User: How does a binder grip exposed beta strands where acidic side chains lie among aromatic and polar ones? The target is a DUF2283 domain-containing protein from Candidatus Pacearchaeota.

Target: MEKYNTNYDVEDDVLYIQNAEKEVDESVEFSKDIILDLDKKGNVIGVEIFYASEFLGLFNKDIDKKFLQNLNDGYIEYKDFRNIWFIVLVLESKDKKISQALPPLQKSEYISPLLAFT

Starting nanobody: EVQLVESGGGVVQPGRSLRLSCAASGFTFKNKSMHWVRQAPGKGLEWIGNIRVFGITHYNPSLKSLVTISRDDSTNTLYLQMNSLRAEDTAIYYCARAKRNSEIRPGGLDSWGKGTLVTVSS

The predicted pose of the binder on its target:
């Protein structure tokens, strides 16, 4: 199993899970609240979710701030199928392991930070 | 209160190296993406690069070979290493905090330092 980094910012309710063994090539904003990190091949190797307890809590009430604050580990599983990402977050605390599928995400155009300054 | 304080600027000869620091306080530094931006006299802002949670970096392609961004989460300090300095690198250098850890746009920089001046002069 590939090693992942997991961070939950409780102050801003932001969950970030990122493959520690892969290099990020670009980041893509899929929605106001979801950003994906991609490698050079376009594989999803990281996910950042804003308002994470509220968003994930819509799909699984066991995913709240307390659970996210106590995560020991997290990783992503994904499938790229016909311009759609199917992403599953696997979240593990001391007492619980939750696999939560995100709604299917369509790929979107990445905007480089450099273009934003030019 | 969020504060970002740059230091390490000054007058430096062409060809030399310089390391800038940014001391952060008033927020959980390790949870935020941090950026360096510069502004040469009479010019607009130029993005240098960023460093995110877990040390992921991105650089302006035109500067990528000349700069290195690093962070020390134990001391809440952001660094910019600049090598082989040229007169065109004369600018005010700012550190900034992103609204989002994965921020990729300038409107997402919500806190800025006052900057430190670097003058590259013979």
């Amino acid at each position: 199993m590939e090693k992942y980094n997991t961070n939950y910012d409780v102050e801003d309710d932001v969950l970030y899970i990122q493959n520690a063994e892969k290099e990020v090539d670009e980041s893509v904003e899929f929605s106001k609240d979801i950003i994906l990190d991609l490698d050079k091949k376009g594989n999803v190797i990281g996910v950042e979710i804003f308002y994470a307890s509220e968003f994930l809590g819509l799909f699984n009430k066991d995913i709240d701030k307390k659970f996210l604050q106590n995560l020991n580990d997290g990783y992503i599983e994904y499938k790229d199928f016909r311009n759609i990402w199917f992403i599953v977050l696997v979240l593990e605390s001391k007492d619980k392991k939750i696999s939560q599928a995100l709604p299917p995400l369509q790929k979107s155009e990445y905007i480089s930070p450099l273009l934003a300054f030019t | 209160e969020v504060q970002l304080v740059e230091s390490g600027g000054g007058v430096v000869q062409p060809g030399r190296s310089l390391r800038l620091s940014c001391a952060a306080s008033g927020f959980t530094f390790k949870n935020k993406s941090m950026h360096w931006v510069r502004q040469a006299p009479g010019k607009g802002l130029e993005w240098i690069g960023n460093i995110r949670v877990f040390g992921i970096t991105h650089y302006n392609p035109s500067l990528k070979s000349l700069v290195t961004i690093s962070r020390d989460d134990s001391t809440n300090t952001l660094y910019l290493q600049m090598n082989s300095l040229r007169a065109e690198d004369t600018a005010i250098y700012y550190c900034a905090r992103a609204k989002r850890n994965s921020e990729i746009r300038p409107g997402g920089l919500d806190s800025w330092g006052k900057g430190t001046l670097v003058t590259v002069s013979s």

Advisor: It has to cover the rings while finding partners for the polar groups it shields from water. All structures and binding outcomes here are computed predictions, not measurements. Numbering is sequential along each chain, with no antibody scheme. Each mutant is compared with the template, the best design so far.

User: What happens with Phe54 to Ser and Arg100 to Val?

Advisor: In the binder's CDR2 loop, Phe54 covers target Asn5, Thr6, Asn7, Tyr16 and Gln18. In CDR3, Arg100 contacts target Glu29, Phe50 and the Lys32 backbone. Predicted binding is greatly reduced. No reliable pose emerges, and losing either large side chain could be responsible.

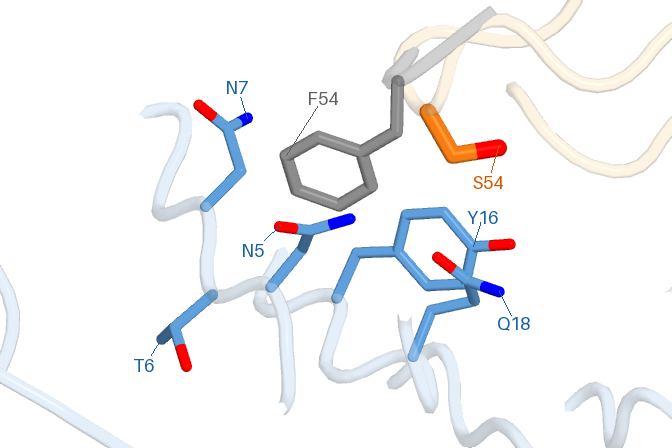
Phe54 (gray) to Ser (orange), laid onto the template's pose, with target Asn7, Tyr16 and Gln18 in blue. Here and below, any dashes link polar atoms that lie close in one sampled model; the text follows the consensus of the predictions, so the two can differ.

User: And Asn101 to Gln alone?

Advisor: This CDR3 residue rests against target Tyr16 and Glu48, and its backbone hydrogen-bonds to the latter. The mutant is predicted to bind better and becomes the template. Gln keeps those contacts. Binder Lys32 and Lys99 gain target Glu11 and Asp12 respectively, while Arg100 loses its salt bridge. The extra methylene may let the loop settle differently.

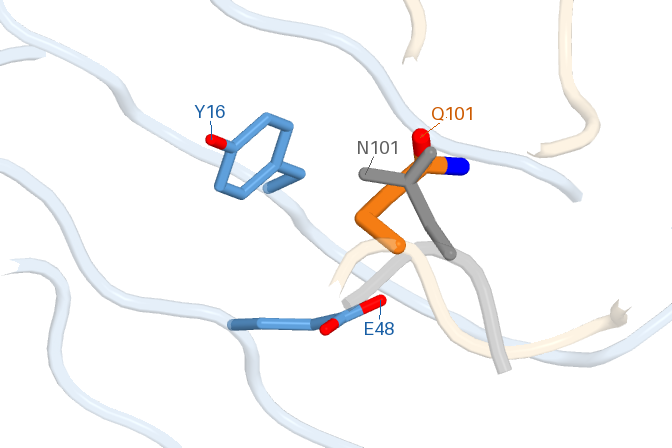
Asn101 to Gln, beside target Tyr16 and Glu48.

User: What about Phe54 to Met, Arg100 to Lys and Ser102 to Asp?

Advisor: Phe54 covers its strand patch, Arg100 meets target Phe50, and Ser102 contacts target Ile35 and Glu48. The result is a large predicted loss, with no dependable pose. Removing the ring or placing an acid near target Glu48 might contribute.

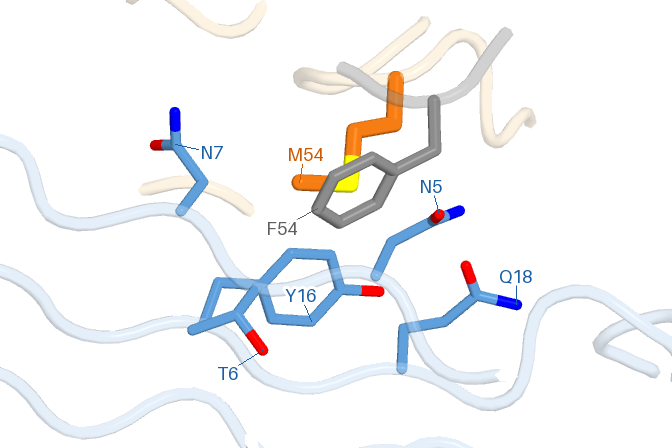
Phe54 to Met, near target Asn7, Tyr16 and Gln18.

User: Arg52 to Asn, Phe54 to Gln and Lys99 to Tyr?

Advisor: Near Phe54's patch, Arg52 hydrogen-bonds to target Tyr16 and Ser27 and pairs with Asp37. Lys99 touches target Asp12. This mutant comes out far behind in the prediction. Its placement is uncertain, plausibly because CDR2 gives up both a salt bridge and a ring.

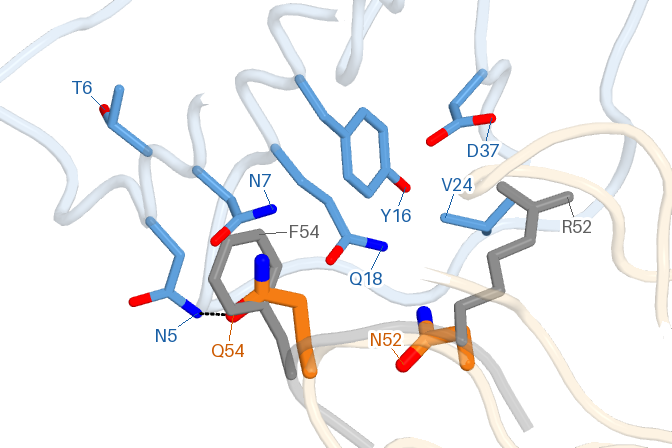
Phe54 to Gln and Arg52 to Asn, with target Tyr16, Gln18 and Asp37.

User: How about Val53 to Ile, Ile56 to Thr and Lys99 to Arg?

Advisor: In CDR2, Val53 lies against target Asn7 and Tyr16, and Ile56 against target Tyr16, Gln18 and Val24. Lys99 touches target Asp12. Predicted binding is improved, and all three edits carry forward. Ile53 keeps the same partners, Thr56 only grazes target Gln18, and Arg99 lies against target Phe50. Fuller packing at 53 or arginine against a ring may outweigh several lost contacts.

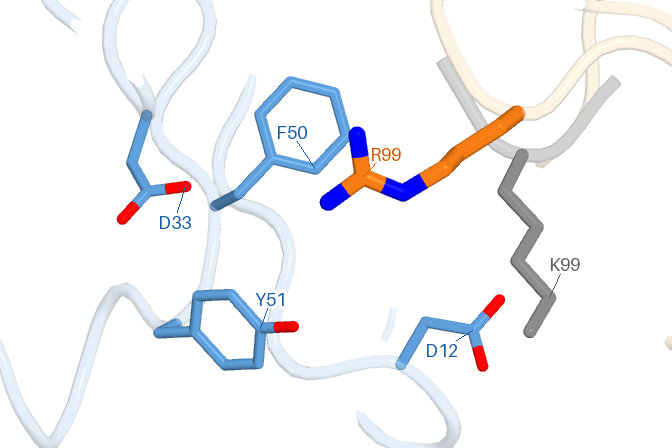
Lys99 to Arg, with target Asp12, Asp33, Phe50 and Tyr51.

User: Phe54 to Tyr, Arg99 to Leu and Gln101 to Asn?

Advisor: Phe54 covers its patch, Arg99 meets target Phe50, and Gln101 meets target Tyr16 and Glu48. The mutant is predicted to bind worse. Tyr54 hydrogen-bonds to the target's Thr6 backbone but leaves Tyr16 and Gln18. Leu99 makes only glancing contacts, and Asn101 trades packing on target Glu48 for another hydrogen bond. The new bonds may not repay the lost packing.

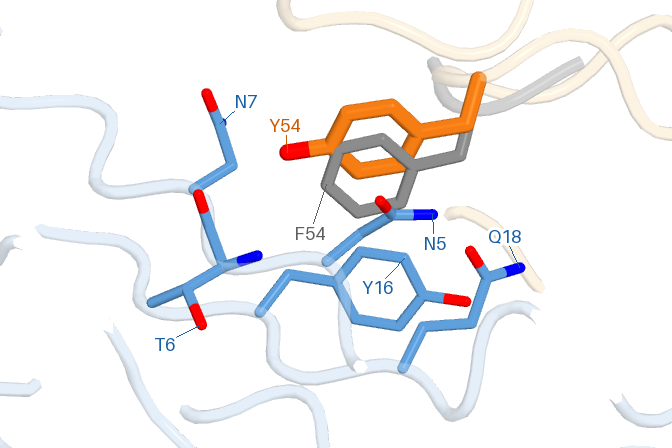
Phe54 to Tyr, near target Asn5, Thr6 and Asn7.

User: What do Thr28 to Tyr, Phe54 to His and Arg99 to Val do?

Advisor: Thr28, in CDR1, hydrogen-bonds to target Glu11, while the others cover the strand patch and target Phe50. Predicted binding is sharply reduced. Without a trustworthy pose, histidine's smaller, more polar ring is only one suspect.

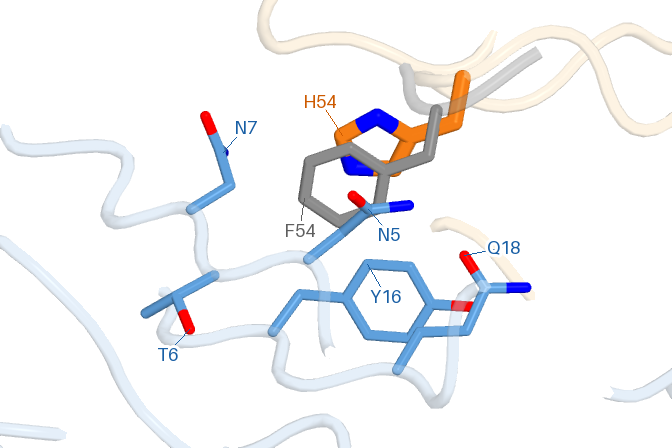
Phe54 to His, near target Asn7, Tyr16 and Gln18.

User: Lys32 to Tyr, Phe54 to Ile and Gln101 to His?

Advisor: Binder Lys32 forms salt bridges with target Asp9 and Asp12, while Phe54 and Gln101 both touch target Tyr16. A large predicted loss follows, and the pose is unresolved. Lost charge pairing or poorer shape matching could explain it.

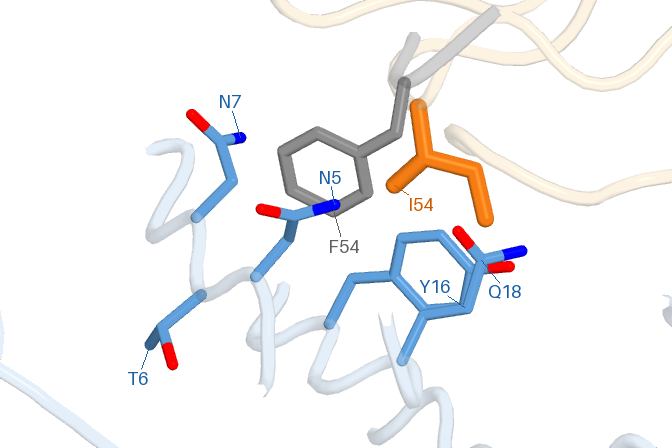
Phe54 to Ile, laid onto the template's pose, near target Asn7 and Tyr16.

User: And Lys30 to Ser, Asn31 to Asp and Thr56 to Asn?

Advisor: Lys30 brushes target Asn7, Asn31 hydrogen-bonds to it and touches target Asp9, and Thr56 grazes target Gln18. This mutant comes out ahead in the prediction and becomes the template. Ser30 and Asp31 keep the old contacts, although Asp31 puts like charges close together. Asn56 hydrogen-bonds to target Gln18, and binder His58 to the target's Val24 backbone. These bonds may offset that repulsion and the loss of Thr28's bond.

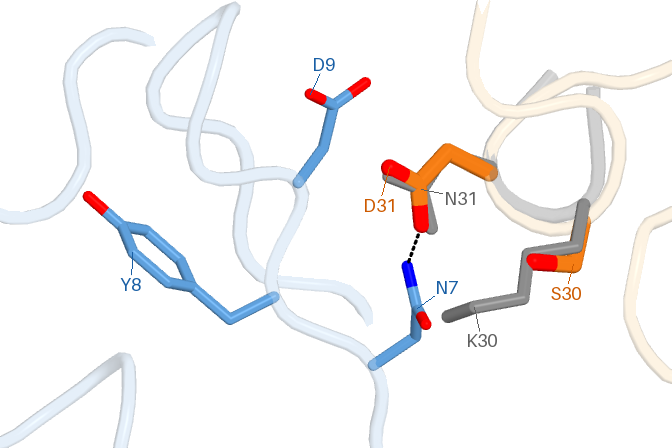
Asn31 to Asp and Lys30 to Ser, with target Asn7, Tyr8 and Asp9.

User: Lys32 to Arg, Arg100 to Lys and Ser102 to Gln?

Advisor: Binder Lys32 bridges target Asp9 and Asp12. Arg100 now contacts target Glu29, Ile35 and Phe50, and Ser102 skims target Ser27, Ile35 and Glu48. The mutant is predicted to bind much worse. The pose shifts: Arg32 retains only target Asp12, Lys100 only target Phe50, and Gln102 presses on target Ser27 and Ile35. Lost salt bridges or added bulk may be the cost, despite the conserved charges.

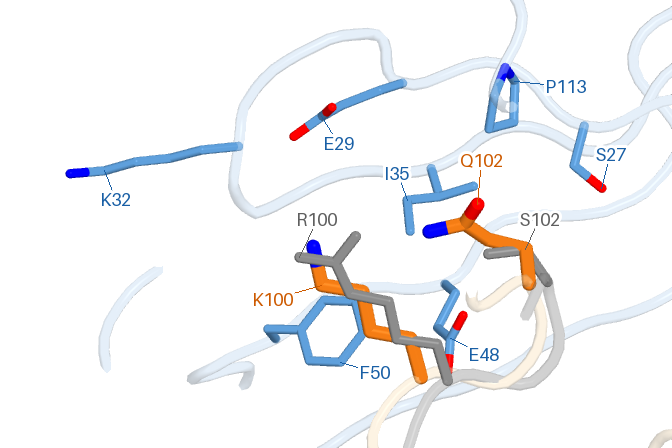
Arg100 to Lys and Ser102 to Gln, with target Ser27, Glu29, Ile35 and Phe50.

User: What about His58 to Lys and Gly107 to Asp?

Advisor: His58, in CDR2, touches target Val24 and bonds to its backbone. Gly107, in CDR3, has no stable target contact. There is a predicted gain, and both edits are kept. Lys58 hydrogen-bonds to the backbone of target Val24 and Asp25, while Asp107 finds no steady partner. A flexible amine probably suits those carbonyls, though neither edit is tested alone.

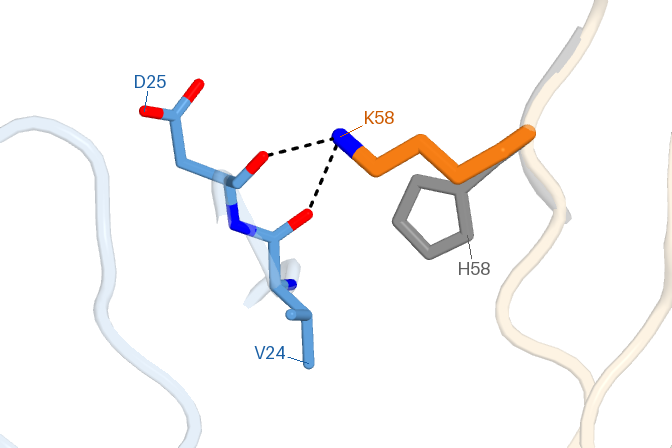
His58 to Lys, beside target Val24 and Asp25.

User: Gln101 to Asn by itself?

Advisor: Gln101 still rests on target Tyr16 and Glu48. Predicted binding is greatly reduced. Asn retains both partners and even adds a hydrogen bond to target Glu48, so the contacts do not explain the loss. It does agree with the earlier single edit in the opposite direction.

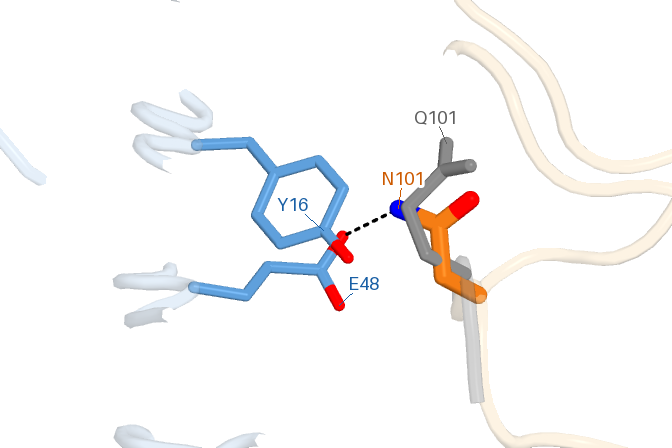
Gln101 to Asn, beside target Tyr16 and Glu48.

User: Ile53 to Val, Asn56 to Val and Gln101 to Phe?

Advisor: Ile53 meets target Asn7 and Tyr16, Asn56 now touches target Val24, and Gln101 meets target Tyr16 and Glu48. The prediction puts this mutant far behind. In a shifted pose, Val53 loses target Asn7 and Val56 keeps its partner. Phe101 exchanges target Tyr16 for Phe50 and loses its backbone bond, suggesting that the ring displaces the loop.

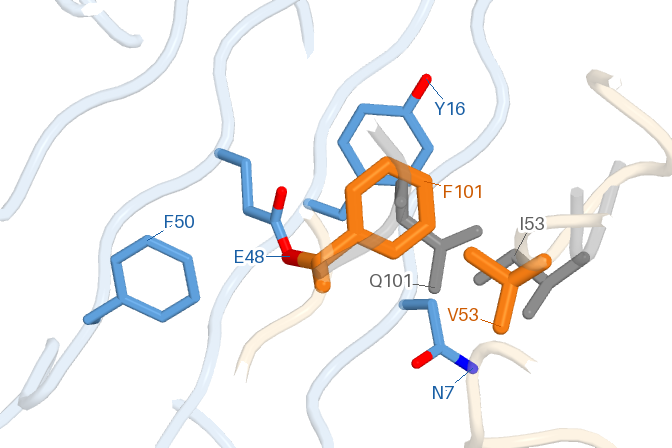
Gln101 to Phe and Ile53 to Val, with target Asn7, Tyr16, Glu48 and Phe50.

User: How do Asp31 to Asn, Asn56 to Ile and Gln101 to Asn fare?

Advisor: Their target partners are Asn7 and Asp9 for Asp31, Val24 for Asn56, and Tyr16 and Glu48 for Gln101. The predicted loss is large. Asn31 relieves the like-charge contact, Ile56 moves to target Gln18, and Asn101 bonds through its side chain instead of its backbone. Given its effect alone, Asn101 is the likeliest cause.

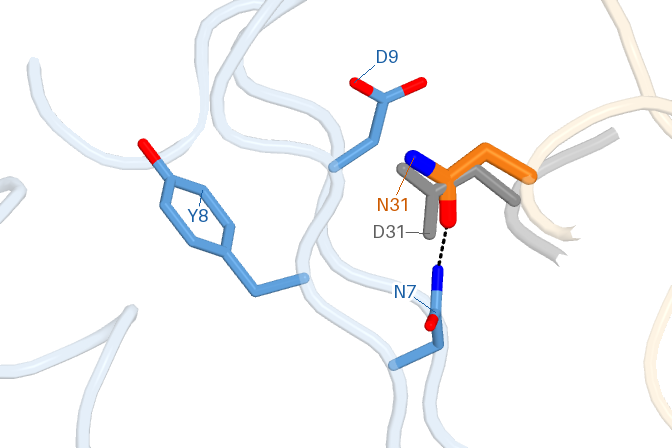
Asp31 to Asn, beside target Asn7, Tyr8 and Asp9.

User: Ser30 to Val, Phe54 to Tyr and Ser102 to Asn?

Advisor: Both serines touch the target lightly, while Phe54 covers its patch. Predicted binding is much reduced. Val30 has no steady contact, Tyr54 keeps most of the packing and bonds to the target's Thr6 backbone, and Asn102 presses on target Ser27 and Ile35. The hydroxyl or the bulk at 102 may fit poorly, but the contacts show no clear cause.

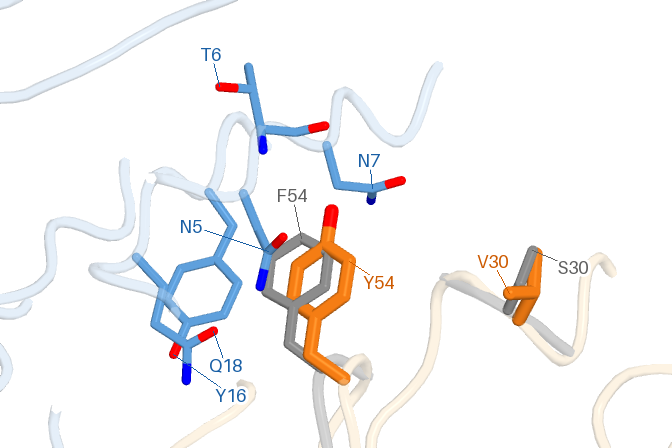
Phe54 to Tyr and Ser30 to Val, with target Thr6, Asn7 and Tyr16.

User: Ser30 to Asn, Ile53 to Glu and Arg100 to Ile?

Advisor: Ser30 brushes target Asn7, Ile53 covers target Asn7 and Tyr16, and Arg100 spans target Ile35 and Phe50. This mutant is predicted to bind far worse. Asn30 lacks a steady partner, Glu53 adds a hydrogen bond to target Asn7, and Ile100 loses target Ile35. Partly burying a carboxylate on an acidic surface is probably costly.

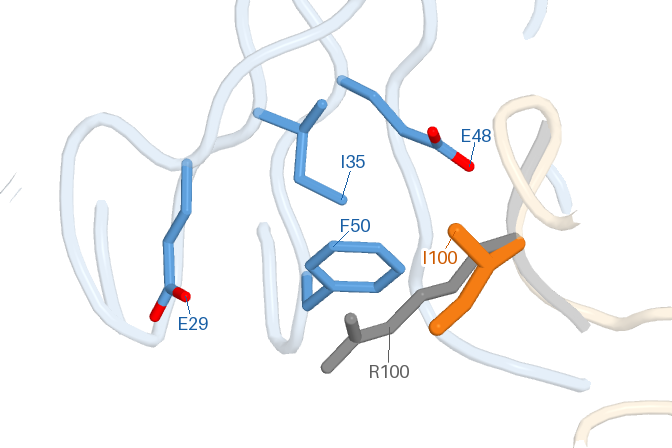
Arg100 to Ile, with target Glu29, Ile35, Glu48 and Phe50.

User: And Arg99 to Gln, Arg100 to Asn and Ser102 to Gly?

Advisor: Both arginines lie against target Phe50, and Arg100 also reaches target Ile35, which Ser102 skims. Predicted binding is reduced. Asn100 keeps both partners, but Gln99 only grazes target Phe50 and Gly102 only brushes target Ser27. Thinner packing and less positive charge are plausible reasons.

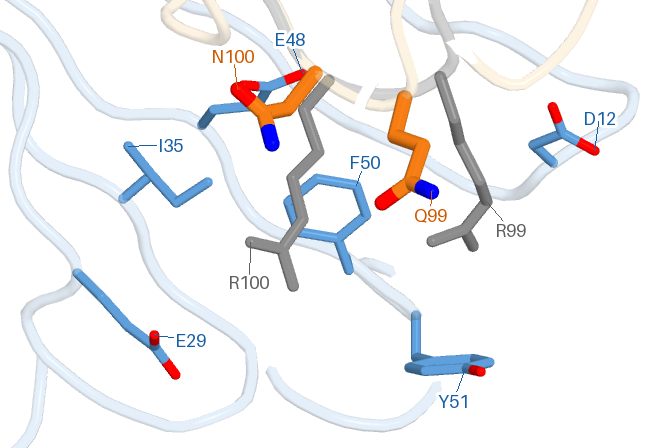
Arg100 to Asn and Arg99 to Gln, with target Asp12, Ile35 and Phe50.

User: Which design is best overall?

Advisor: The template that gained Lys58 and Asp107, which is predicted to bind far better than the start. It also carries Ser30, Asp31, Ile53, Asn56, Arg99 and Gln101.

Sequence: EVQLVESGGGVVQPGRSLRLSCAASGFTFSDKSMHWVRQAPGKGLEWIGNIRIFGNTKYNPSLKSLVTISRDDSTNTLYLQMNSLRAEDTAIYYCARARRQSEIRPDGLDSWGKGTLVTVSS

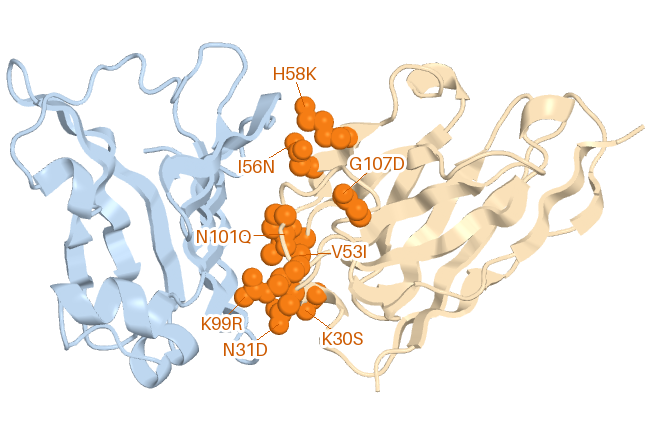
The final complex, target pale blue and binder pale orange, with side chains that differ from the start as orange spheres.

User: So what does this target want from a binder?

Advisor: The predictions most clearly favor Gln over Asn at binder position 101, against target Tyr16 and Glu48. That is the only position edited alone, so the other preferences are inferred from combinations.

They favor hydrophobic cover from Phe54 and Ile53 over target Asn7 and Tyr16. Around that core, they favor long basic side chains: Lys32 for target Asp9 and Asp12, Arg52 for target Asp37, Lys58 for the target's Val24 and Asp25 backbone, and Arg99 and Arg100 over target Phe50.

They argue against replacing Phe54, even with Tyr, and against an acid at 53, a ring at 101 or enlarging Ser102. An extra hydrogen bond is not enough by itself to secure a predicted gain.